Student: This site mixes charged side chains with exposed hydrophobic ones, across strands, loops and a stretch of helix. How can a small helical binder cover the greasy parts while satisfying the charges beside them? The target is a DUF3305 domain-containing protein from Fodinicurvata, and the binder has 74 residues.

Target sequence: MISTDVRLPLGVVLEKRESRSRWLDHVWRAVEVLPGAPQRDPLGDWVSLGVFDQGERFHAGTLDLELTRKMTDGYRSNISQRTPSVYVVLRQRSTKGGQAPLYPFHVTVCPLEAEFYAVGGEESVEDVPMPEEVIGFVEDYIRRYHEELPFHKRKRGSKERAEKGSFESSQPERPRRDE

Starting binder: MSKREELKDIFILLYLLRGEPLTEEESRMVSEAQVMAFKARRAGDEEFSARFPELLAGMDRLIERIKERKRAEQ

Structure prediction before any mutation:
């Protein structure tokens, strides 16, 4: 299971903006991921990327997006959406003043994994648009692990790869892609 | 700008509140608000319009309760 072909570093960009909620003066939101960004510890010092329309943006660390075979159905579901997403998982940290009270902990492109974190209550999950480079990375992975041979139309692998009884809930529609 | 964008901020606020020292009642109110926020996020536009005001009212009660407690503790 070791492969550099299954990991892609993603710089996480957080924005400190004035909150739209009347109960909070400022909020930190995930707004973007940057494929191939320099390595940076999310628990270290962040680098300002400048002030944008809604607030100051920071490179708040770089995390590896790691793809696994067990989540491939989730990846396909994600890519089939109108706006494919990268899910940024944020975790609280103790602040000593001025610092954001949360930091990027994990990234995923599997909607079910993101939902697991969101429901668990130990982390906050935000979605950002999936960059085209990430789309290509995920598509190449899916092709590699869903192809038995290109000439077959049968989906023999779905029973061999998925756990029985575990089912993705995000696939009632027909905008699923054909490959 | 949109109410759904405000909902994202509310999720973050509720998450941060879980990390503060809250009373049991306040903790229960946070959990209830999180459930309401989750239901609103999954809802289509018509249902969202009905649910979102209830969430805002719940948030107002929660925050006011916390403020009153902190005021009494000063």
């Amino acid at each position: 299971m070791i492969s550099t072909d299954v990991r892609l570093p993603l710089g996480v960009v957080l924005e400190k903006r004035e909150s739209r909620s009347r109960w909070l003066d400022h909020v930190w939101r995930a707004v973007e991921v940057l494929p191939g960004a320099p390595q940076r510890d999310p628990l270290g010092d962040w680098v300002s990327l400048g002030v944008f329309d809604q607030g100051e943006r920071f490179h708040a660390g770089t995390l590896d997006l790691e793809l696994t075979r067990k989540m491939t159905d989730g990846y396909r579901s994600n890519i089939s959406q109108r706006t494919p997403s990268v899910y940024v998982v944020l975790r609280q940290r103790s602040t000593k003043g001025g610092q954001a009270p949360l930091y990027p902990f994990h990234v995923t492109v599997c909607p079910l994994e993101a939902e697991f974190y969101a429901v668990g209550g130990e982390e906050s999950v935000e979605d950002v648009p999936m960059p085209e480079e990430v789309i290509g990375f995920v598509e190449d992975y899916i092709r590699r692990y869903h192809e038995e041979l290109p000439f077959h139309k049968r989906k023999r692998g779905s029973k061999e790869r998925a756990e029985k009884g575990s089912f993705e809930s995000s696939q009632p529609e027909r905008p699923r892609r054909d490959e | 700008m949109s109410k759904r964008e405000e909902l994202k901020d509310i999720f973050i606020l509720l998450y941060l509140l879980r990390g503060e020292p809250l009373t049991e009642e306040e903790s229960r109110m946070v959990s209830e608000a999180q459930v309401m926020a989750f239901k609103a996020r999954r809802a289509g536009d018509e249902e969202f319009s009905a649910r979102f005001p209830e969430l805002l009212a719940g948030m107002d009660r929660l925050i006011e309760r916390i403020k009153e407690r902190k005021r009494a503790e000063q």

Tutor: We can work through mutants, comparing each with the current lead, the best design up to that point. All the structures and binding effects here are computed predictions, and none has been measured.

Student: Take E5S. In the starting design, Glu5 on the binder's first helix forms a salt bridge with the target's Arg29.

Tutor: Predicted binding is weaker. The mutant has no reliable pose, so its contacts are unknown. Serine is short and uncharged, and losing a partner for Arg29 is a plausible cause.

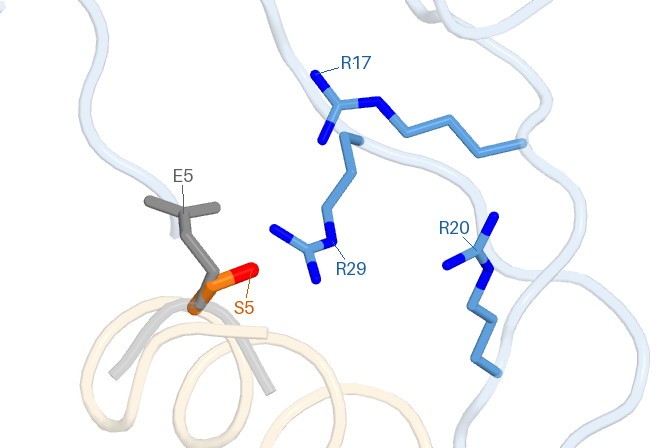
The E5S site with the target's Arg17, Arg20 and Arg29, showing the old side chain in gray, the new one in orange and target residues in blue. Each close-up shows one of several predicted models, with close polar atoms joined by dashes; the text counts only contacts that most of the models share.

Student: What about I10A? Ile10, on the same helix, lies against the target's Trp23.

Tutor: That is predicted to be deleterious, and again the binder cannot be placed with confidence. Trp23 is a large hydrophobic residue in a loop, and alanine probably covers too little of it.

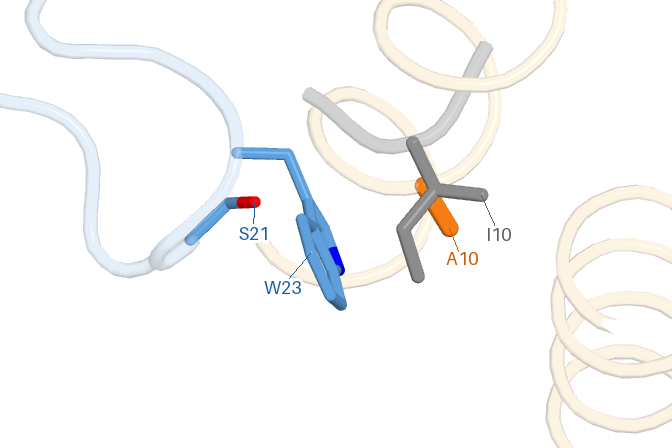
Substitution I10A beside the target's Ser21 and Trp23.

Student: Leu56 meets that tryptophan from the binder's third helix. How does L56K fare?

Tutor: By the model, it is less likely to bind. There is no trustworthy pose to inspect, but lysine may bring an unwelcome charge into the hydrophobic group around Trp23. The starting design remains the current lead.

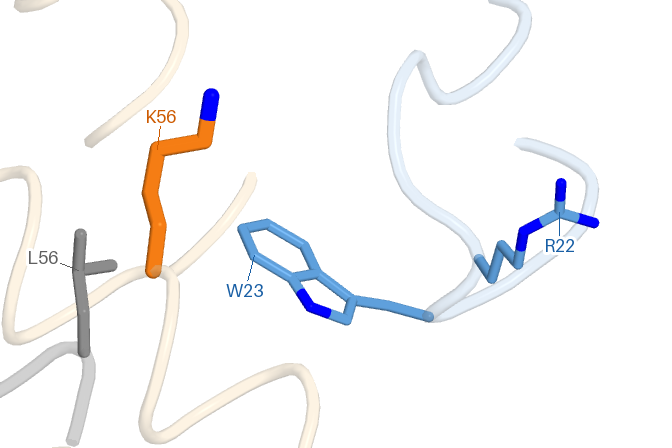
Substitution L56K near the target's Arg22 and Trp23.

Student: Now F11I/Y15F, both in helix 1. Phe11 has no steady contact with the target. Tyr15 lies among the target's Arg91, Gln92, Glu122, Glu123 and Ser124. Its backbone hydrogen-bonds to Gln92, and it also bonds to the backbones of Gln92 and Glu122.

Tutor: Predicted binding is much stronger, and this becomes the current lead. Phe15 keeps those neighbors and its own backbone bond, gives up the bonds to the target's backbone, and adds the target's Leu102. Ile11 just grazes Ser124, while the binder's Ile12 loses contact with Arg29. The pocket may prefer a ring without a hydroxyl, or Ile11 may help the helix settle. The substitutions come together, so neither can take the credit alone.

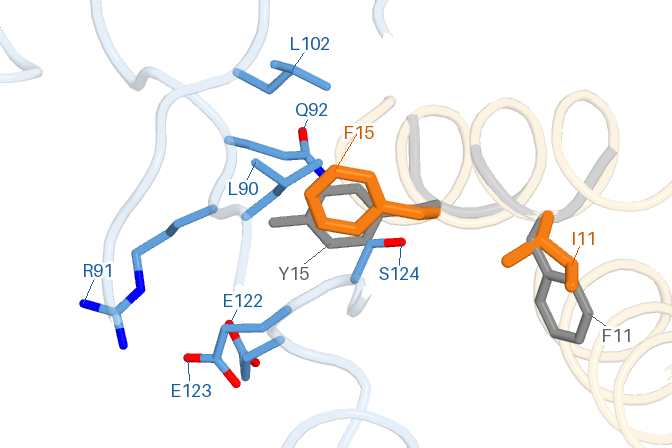
Substitutions F11I/Y15F with the target's Leu90, Arg91, Gln92, Leu102, Glu122, Glu123 and Ser124.

Student: And L13G? Leu13 rests against the target's Trp23 and Leu24.

Tutor: It is predicted to be deleterious. Gly13 only skims Leu24. Nearby, the binder's Glu6 loses the target's Arg20, and its Asp9 loses the hydrogen bond to the target's Ser19. Glycine removes hydrophobic surface and tends to loosen helices, either of which could weaken the hold on this loop.

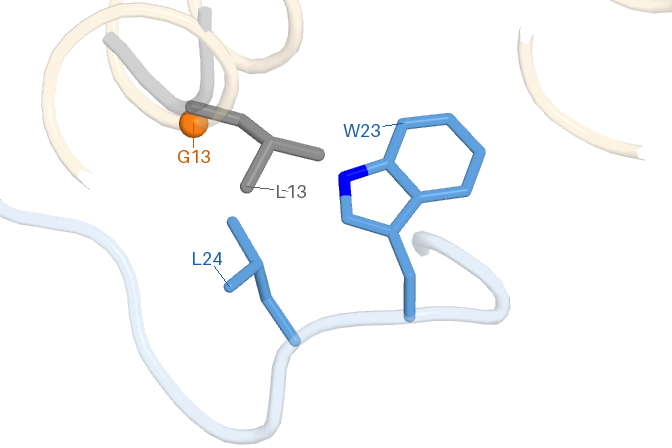
Substitution L13G next to the target's Trp23 and Leu24.

Student: Ile63, in helix 3, also touches Trp23. What does I63V do?

Tutor: The change is predicted to be neutral, so the current lead keeps isoleucine. Val63 still reaches Trp23, which suggests that a slightly smaller hydrophobic group is enough. Elsewhere, the backbone of the binder's Gly19 gains a hydrogen bond to the target's Gln92, while its Leu16 loses touch with that residue.

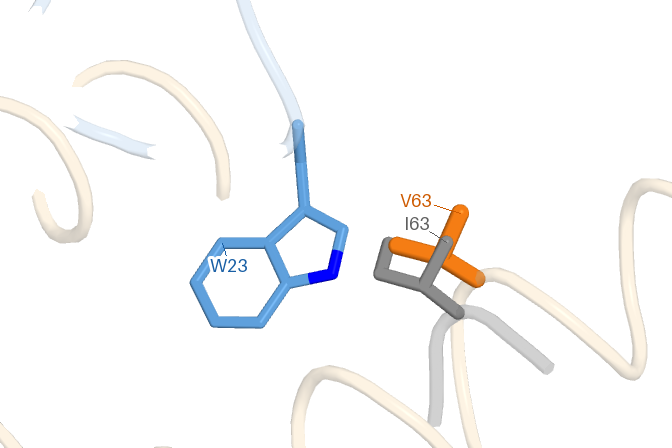
Substitution I63V beside the target's Trp23.

Student: F38L is on the binder's second helix, where Phe38 makes only glancing contact with the target's Ala118.

Tutor: This mutant is more likely to bind, by the model, and becomes the current lead. Leu38 sits properly against Ala118, although Asp9 loses some contact with Ser19. Leucine probably fits this patch of target helix better than a flat, rigid ring does.

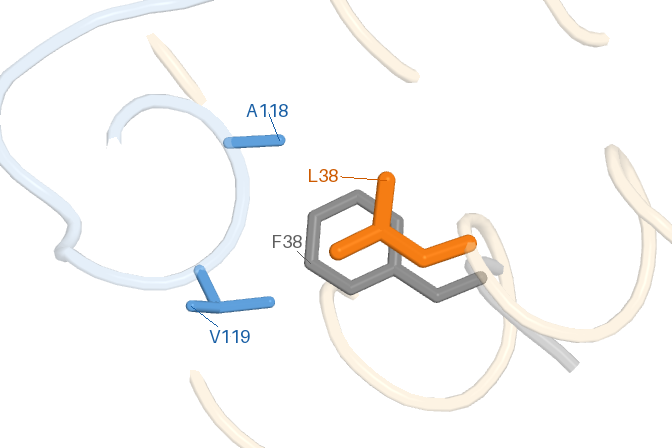
Substitution F38L with the target's Ala118 and Val119.

Student: Consider R41N/I63K. Arg41 in helix 2 hydrogen-bonds to the backbone of the target's Val125, and Ile63 is against Trp23.

Tutor: Predicted binding is much weaker. Asn41 holds no steady contact, presumably because it is too short. Lys63 still touches Trp23 and bonds to the backbone of the target's Arg22, but the binder's Asp60 loses both its hydrogen bond and its packing with Trp23. Either substitution could be responsible, or both.

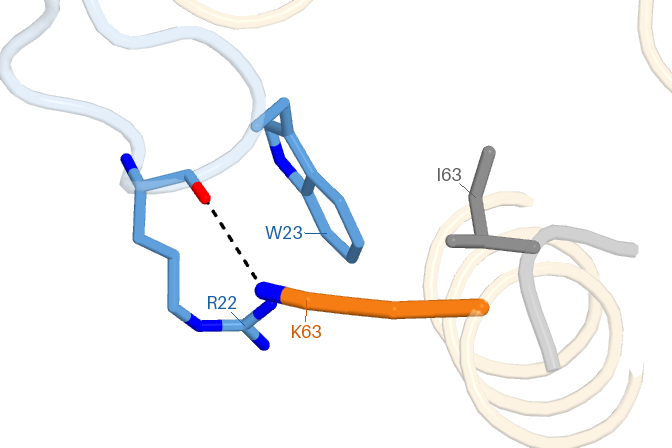
The I63K substitution of this mutant, with the target's Arg22 and Trp23.

Student: E20K reverses a charge in a binder loop. Glu20 forms a salt bridge with the target's Lys96.

Tutor: Predicted binding is about the same, and the current lead is unchanged. Lys20 finds no lasting partner, and Asp9 regains its packing with Ser19. A salt bridge between flexible, water-exposed groups often contributes little, which may be the case here.

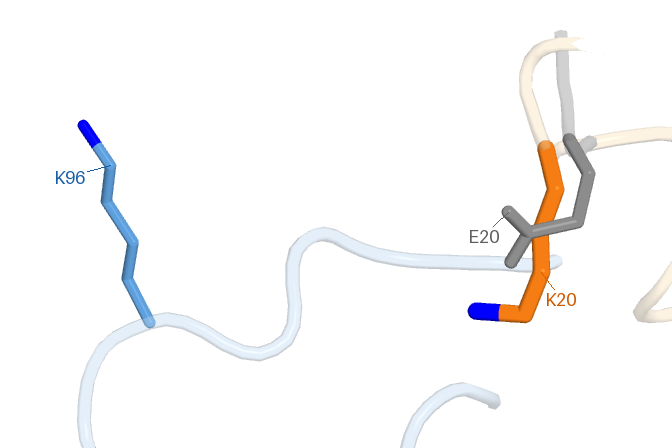
Substitution E20K and the target's Lys96.

Student: What happens with L16I? Leu16, in helix 1, contacts the target's Gln92 and Pro101.

Tutor: It is predicted to be strongly deleterious. Ile16 keeps Pro101 but loses Gln92. The Asp9 hydrogen bond to Ser19 also goes, and Ile12 picks up the target's Glu126. Isoleucine is the same size as leucine but branches closer to the backbone, so its shape may make the helix sit differently.

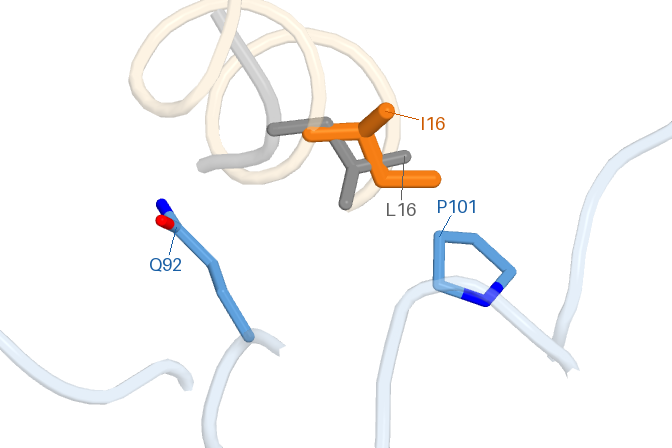
Substitution L16I with the target's Gln92 and Pro101.

Student: And L16V, replacing the same leucine against Gln92 and Pro101?

Tutor: By the model, that is far less likely to bind. The same contacts are lost and gained as with isoleucine. Both residues branch at the beta carbon, so I infer that the position needs leucine's shape, and that hydrophobicity alone is insufficient.

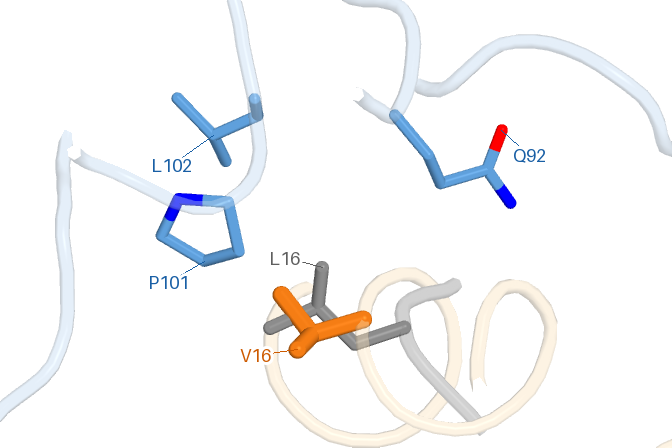
Substitution L16V with the target's Gln92, Pro101 and Leu102.

Student: S2D lies just before helix 1. Ser2 makes no consistent contact with the target.

Tutor: The substitution is predicted to be beneficial and is carried into the current lead. Asp2 only brushes the target's Arg20, while Asp9 gains packing with Ser19, and Phe15 with Glu122. A negative charge may suit this arginine-rich region and the start of a helix, but the contacts offer little firm explanation.

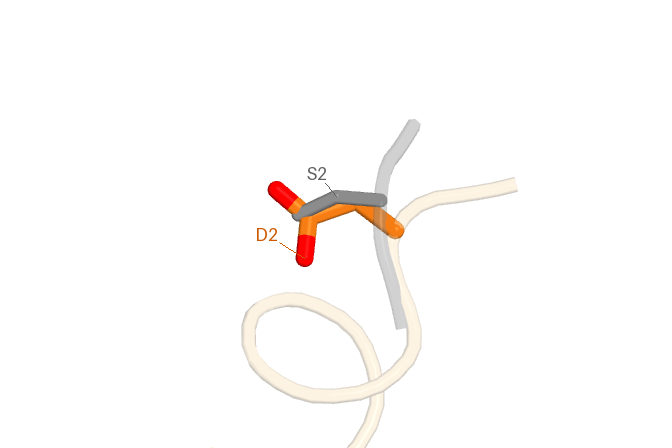
Substitution S2D, with no target residue near enough to be drawn.

Student: How about I12V/R42Y? Ile12 lies on the target's Val27, and Arg42 in helix 2 makes a salt bridge with the target's Glu115.

Tutor: Predicted binding is far weaker. Val12 still meets Val27, but Tyr42 loses the salt bridge and scarcely reaches Ala118. Phe15 loses the target's Leu90, and Arg41 gains a bridge to the target's Asp127. The missing charge and the smaller side chain are both candidates, and this mutant cannot separate them.

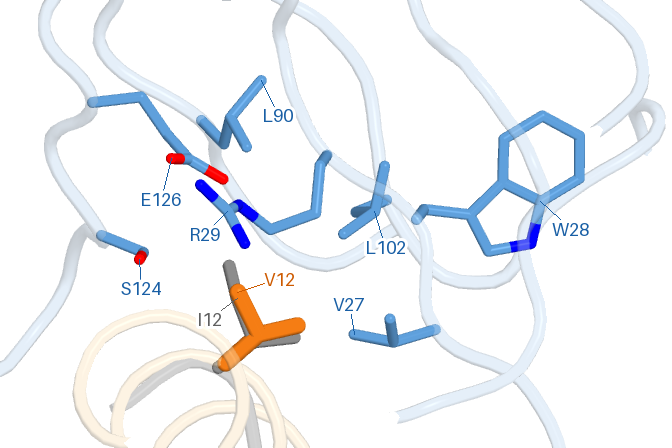
The I12V substitution of this mutant, with the target's Val27, Trp28, Arg29, Leu90, Leu102, Ser124 and Glu126.

Student: D9E/R42K keeps both charges. Asp9 hydrogen-bonds to Ser19 and the Arg20 backbone, touches Val27, and forms a salt bridge with Arg29. Arg42 pairs with Glu115.

Tutor: The pair is predicted to be deleterious. Lys42 retains its salt bridge. Glu9 keeps Ser19 and Val27 but loses the Arg20 backbone and Arg29. The binder's Glu6 comes away from the target's Arg20 and Ser21, and Leu38 from Ala118, although Met1 gains Arg20 and Leu13 gains Trp23. Glutamate may be too long for this network, but the lysine could share the blame.

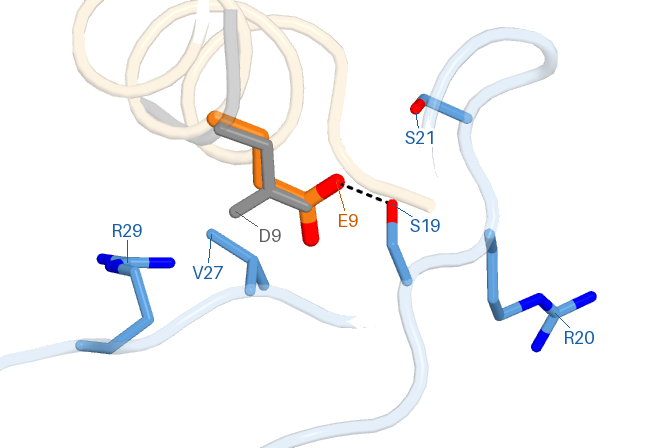
The D9E substitution of this mutant, with the target's Ser19, Arg20, Ser21, Val27 and Arg29.

Student: What of D60W? Asp60 in helix 3 forms a salt bridge with Arg22, and it both hydrogen-bonds to Trp23 and lies against it.

Tutor: This mutant is much less likely to bind, by the model. The pose shifts, and Trp60 contacts Leu24 instead. Helix 1 makes new contacts with Glu126, Val27 and Leu102, but Glu6 and Asp9 lose links to the target's loop. The small acid probably positions that loop in a way a bulky ring cannot.

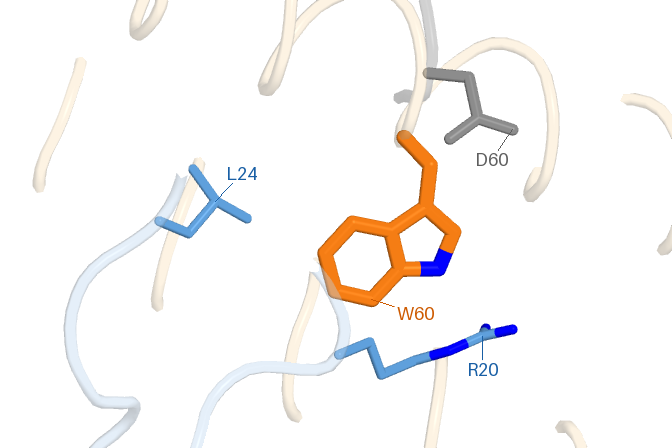
Substitution D60W with the target's Arg20 and Leu24, the old binder overlaid on the new pose.

Student: In the current lead, Leu13 contacts Leu24. What does L13V give?

Tutor: Weaker predicted binding. Val13 still touches Leu24, but Glu5 loses a salt bridge to the target's Arg17, Glu6 loses Ser21, and Asp9 loses packing with Ser19. Like glycine, valine is shorter than leucine and less suited to a helix, which may explain why both unsettle neighboring contacts.

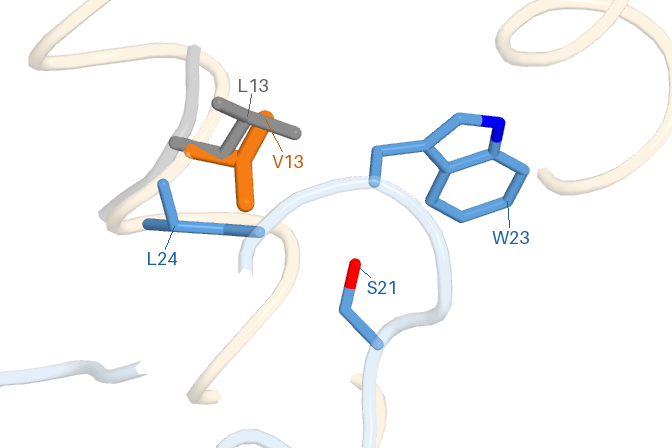
Substitution L13V near the target's Ser21, Trp23 and Leu24.

Student: And F15L/Q34E? Phe15 fills the pocket formed by Leu90, Arg91, Gln92, Leu102, Glu122, Glu123 and Ser124. Gln34 in helix 2 lightly touches the target's Gly121.

Tutor: That is predicted to be deleterious. Leu15 loses Arg91, Leu102, Glu122 and the backbone bond to Gln92, and Leu16 loses Gln92 too. Glu34 has no steady contact. Asp2 gains a bridge to Arg20, and Leu13 reaches Trp23. Leucine may underfill the pocket, though a new acid near the target's glutamates could also hurt.

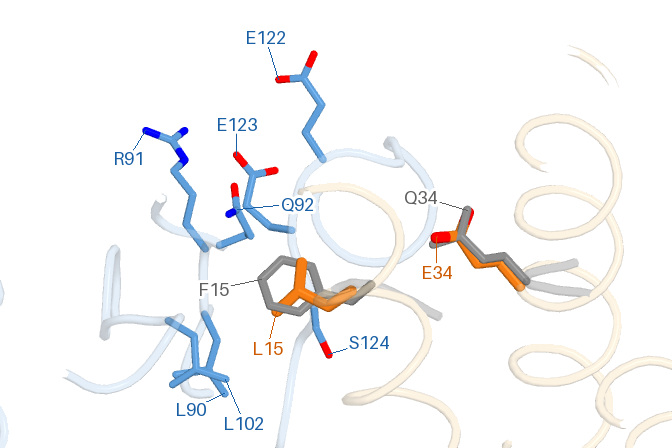
Substitutions F15L/Q34E with the target's Leu90, Arg91, Gln92, Leu102, Glu122, Glu123 and Ser124.

Student: Which design is best overall?

Tutor: The one carrying S2D/F11I/Y15F/F38L. Its predicted binding is much stronger than that of the starting design, and its interface is modelled with confidence.

Final binder: MDKREELKDIIILLFLLRGEPLTEEESRMVSEAQVMALKARRAGDEEFSARFPELLAGMDRLIERIKERKRAEQ

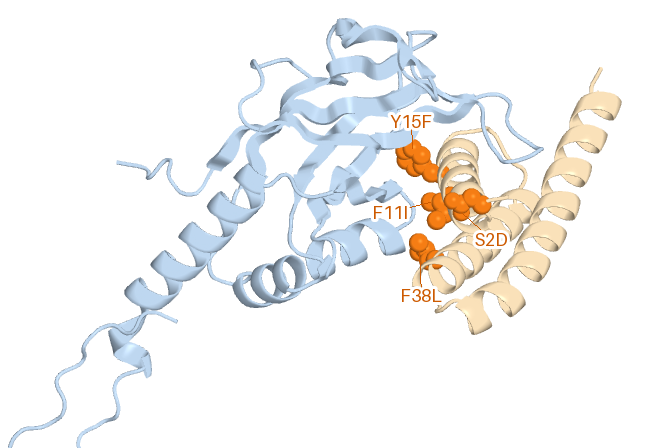
The whole final complex, with the target in pale blue, the binder in pale orange and the side chains that differ from the start as orange spheres.

Student: So what does this target want from a binder?

Tutor: The predictions favor hydrophobic cover for the target's Trp23 and Leu24 from the binder's Ile10, Leu13, Leu56, Met59 and Ile63, with valine tolerated at 63. Beside them, Asp60 holds Arg22 and Trp23. They favor acids facing the target's arginines, namely Glu5, Asp2 and probably the short Asp9.

Further along helix 1, they favor Phe15 in the pocket by Gln92 and Leu102, together with Ile11, and leucine at 16 against Gln92 and Pro101. On helix 2, Leu38 suits Ala118 and Val119. Arg41 and Arg42 seem worth keeping for the Val125 backbone and Glu115, although neither is tested alone.

They argue against beta-branched residues at 13 or 16, glycine at 13, alanine at 10, lysine at 56 and a bulky ring at 60. Around these hydrophobic patches, the predictions favor side chains of the right shape as well as the right chemistry.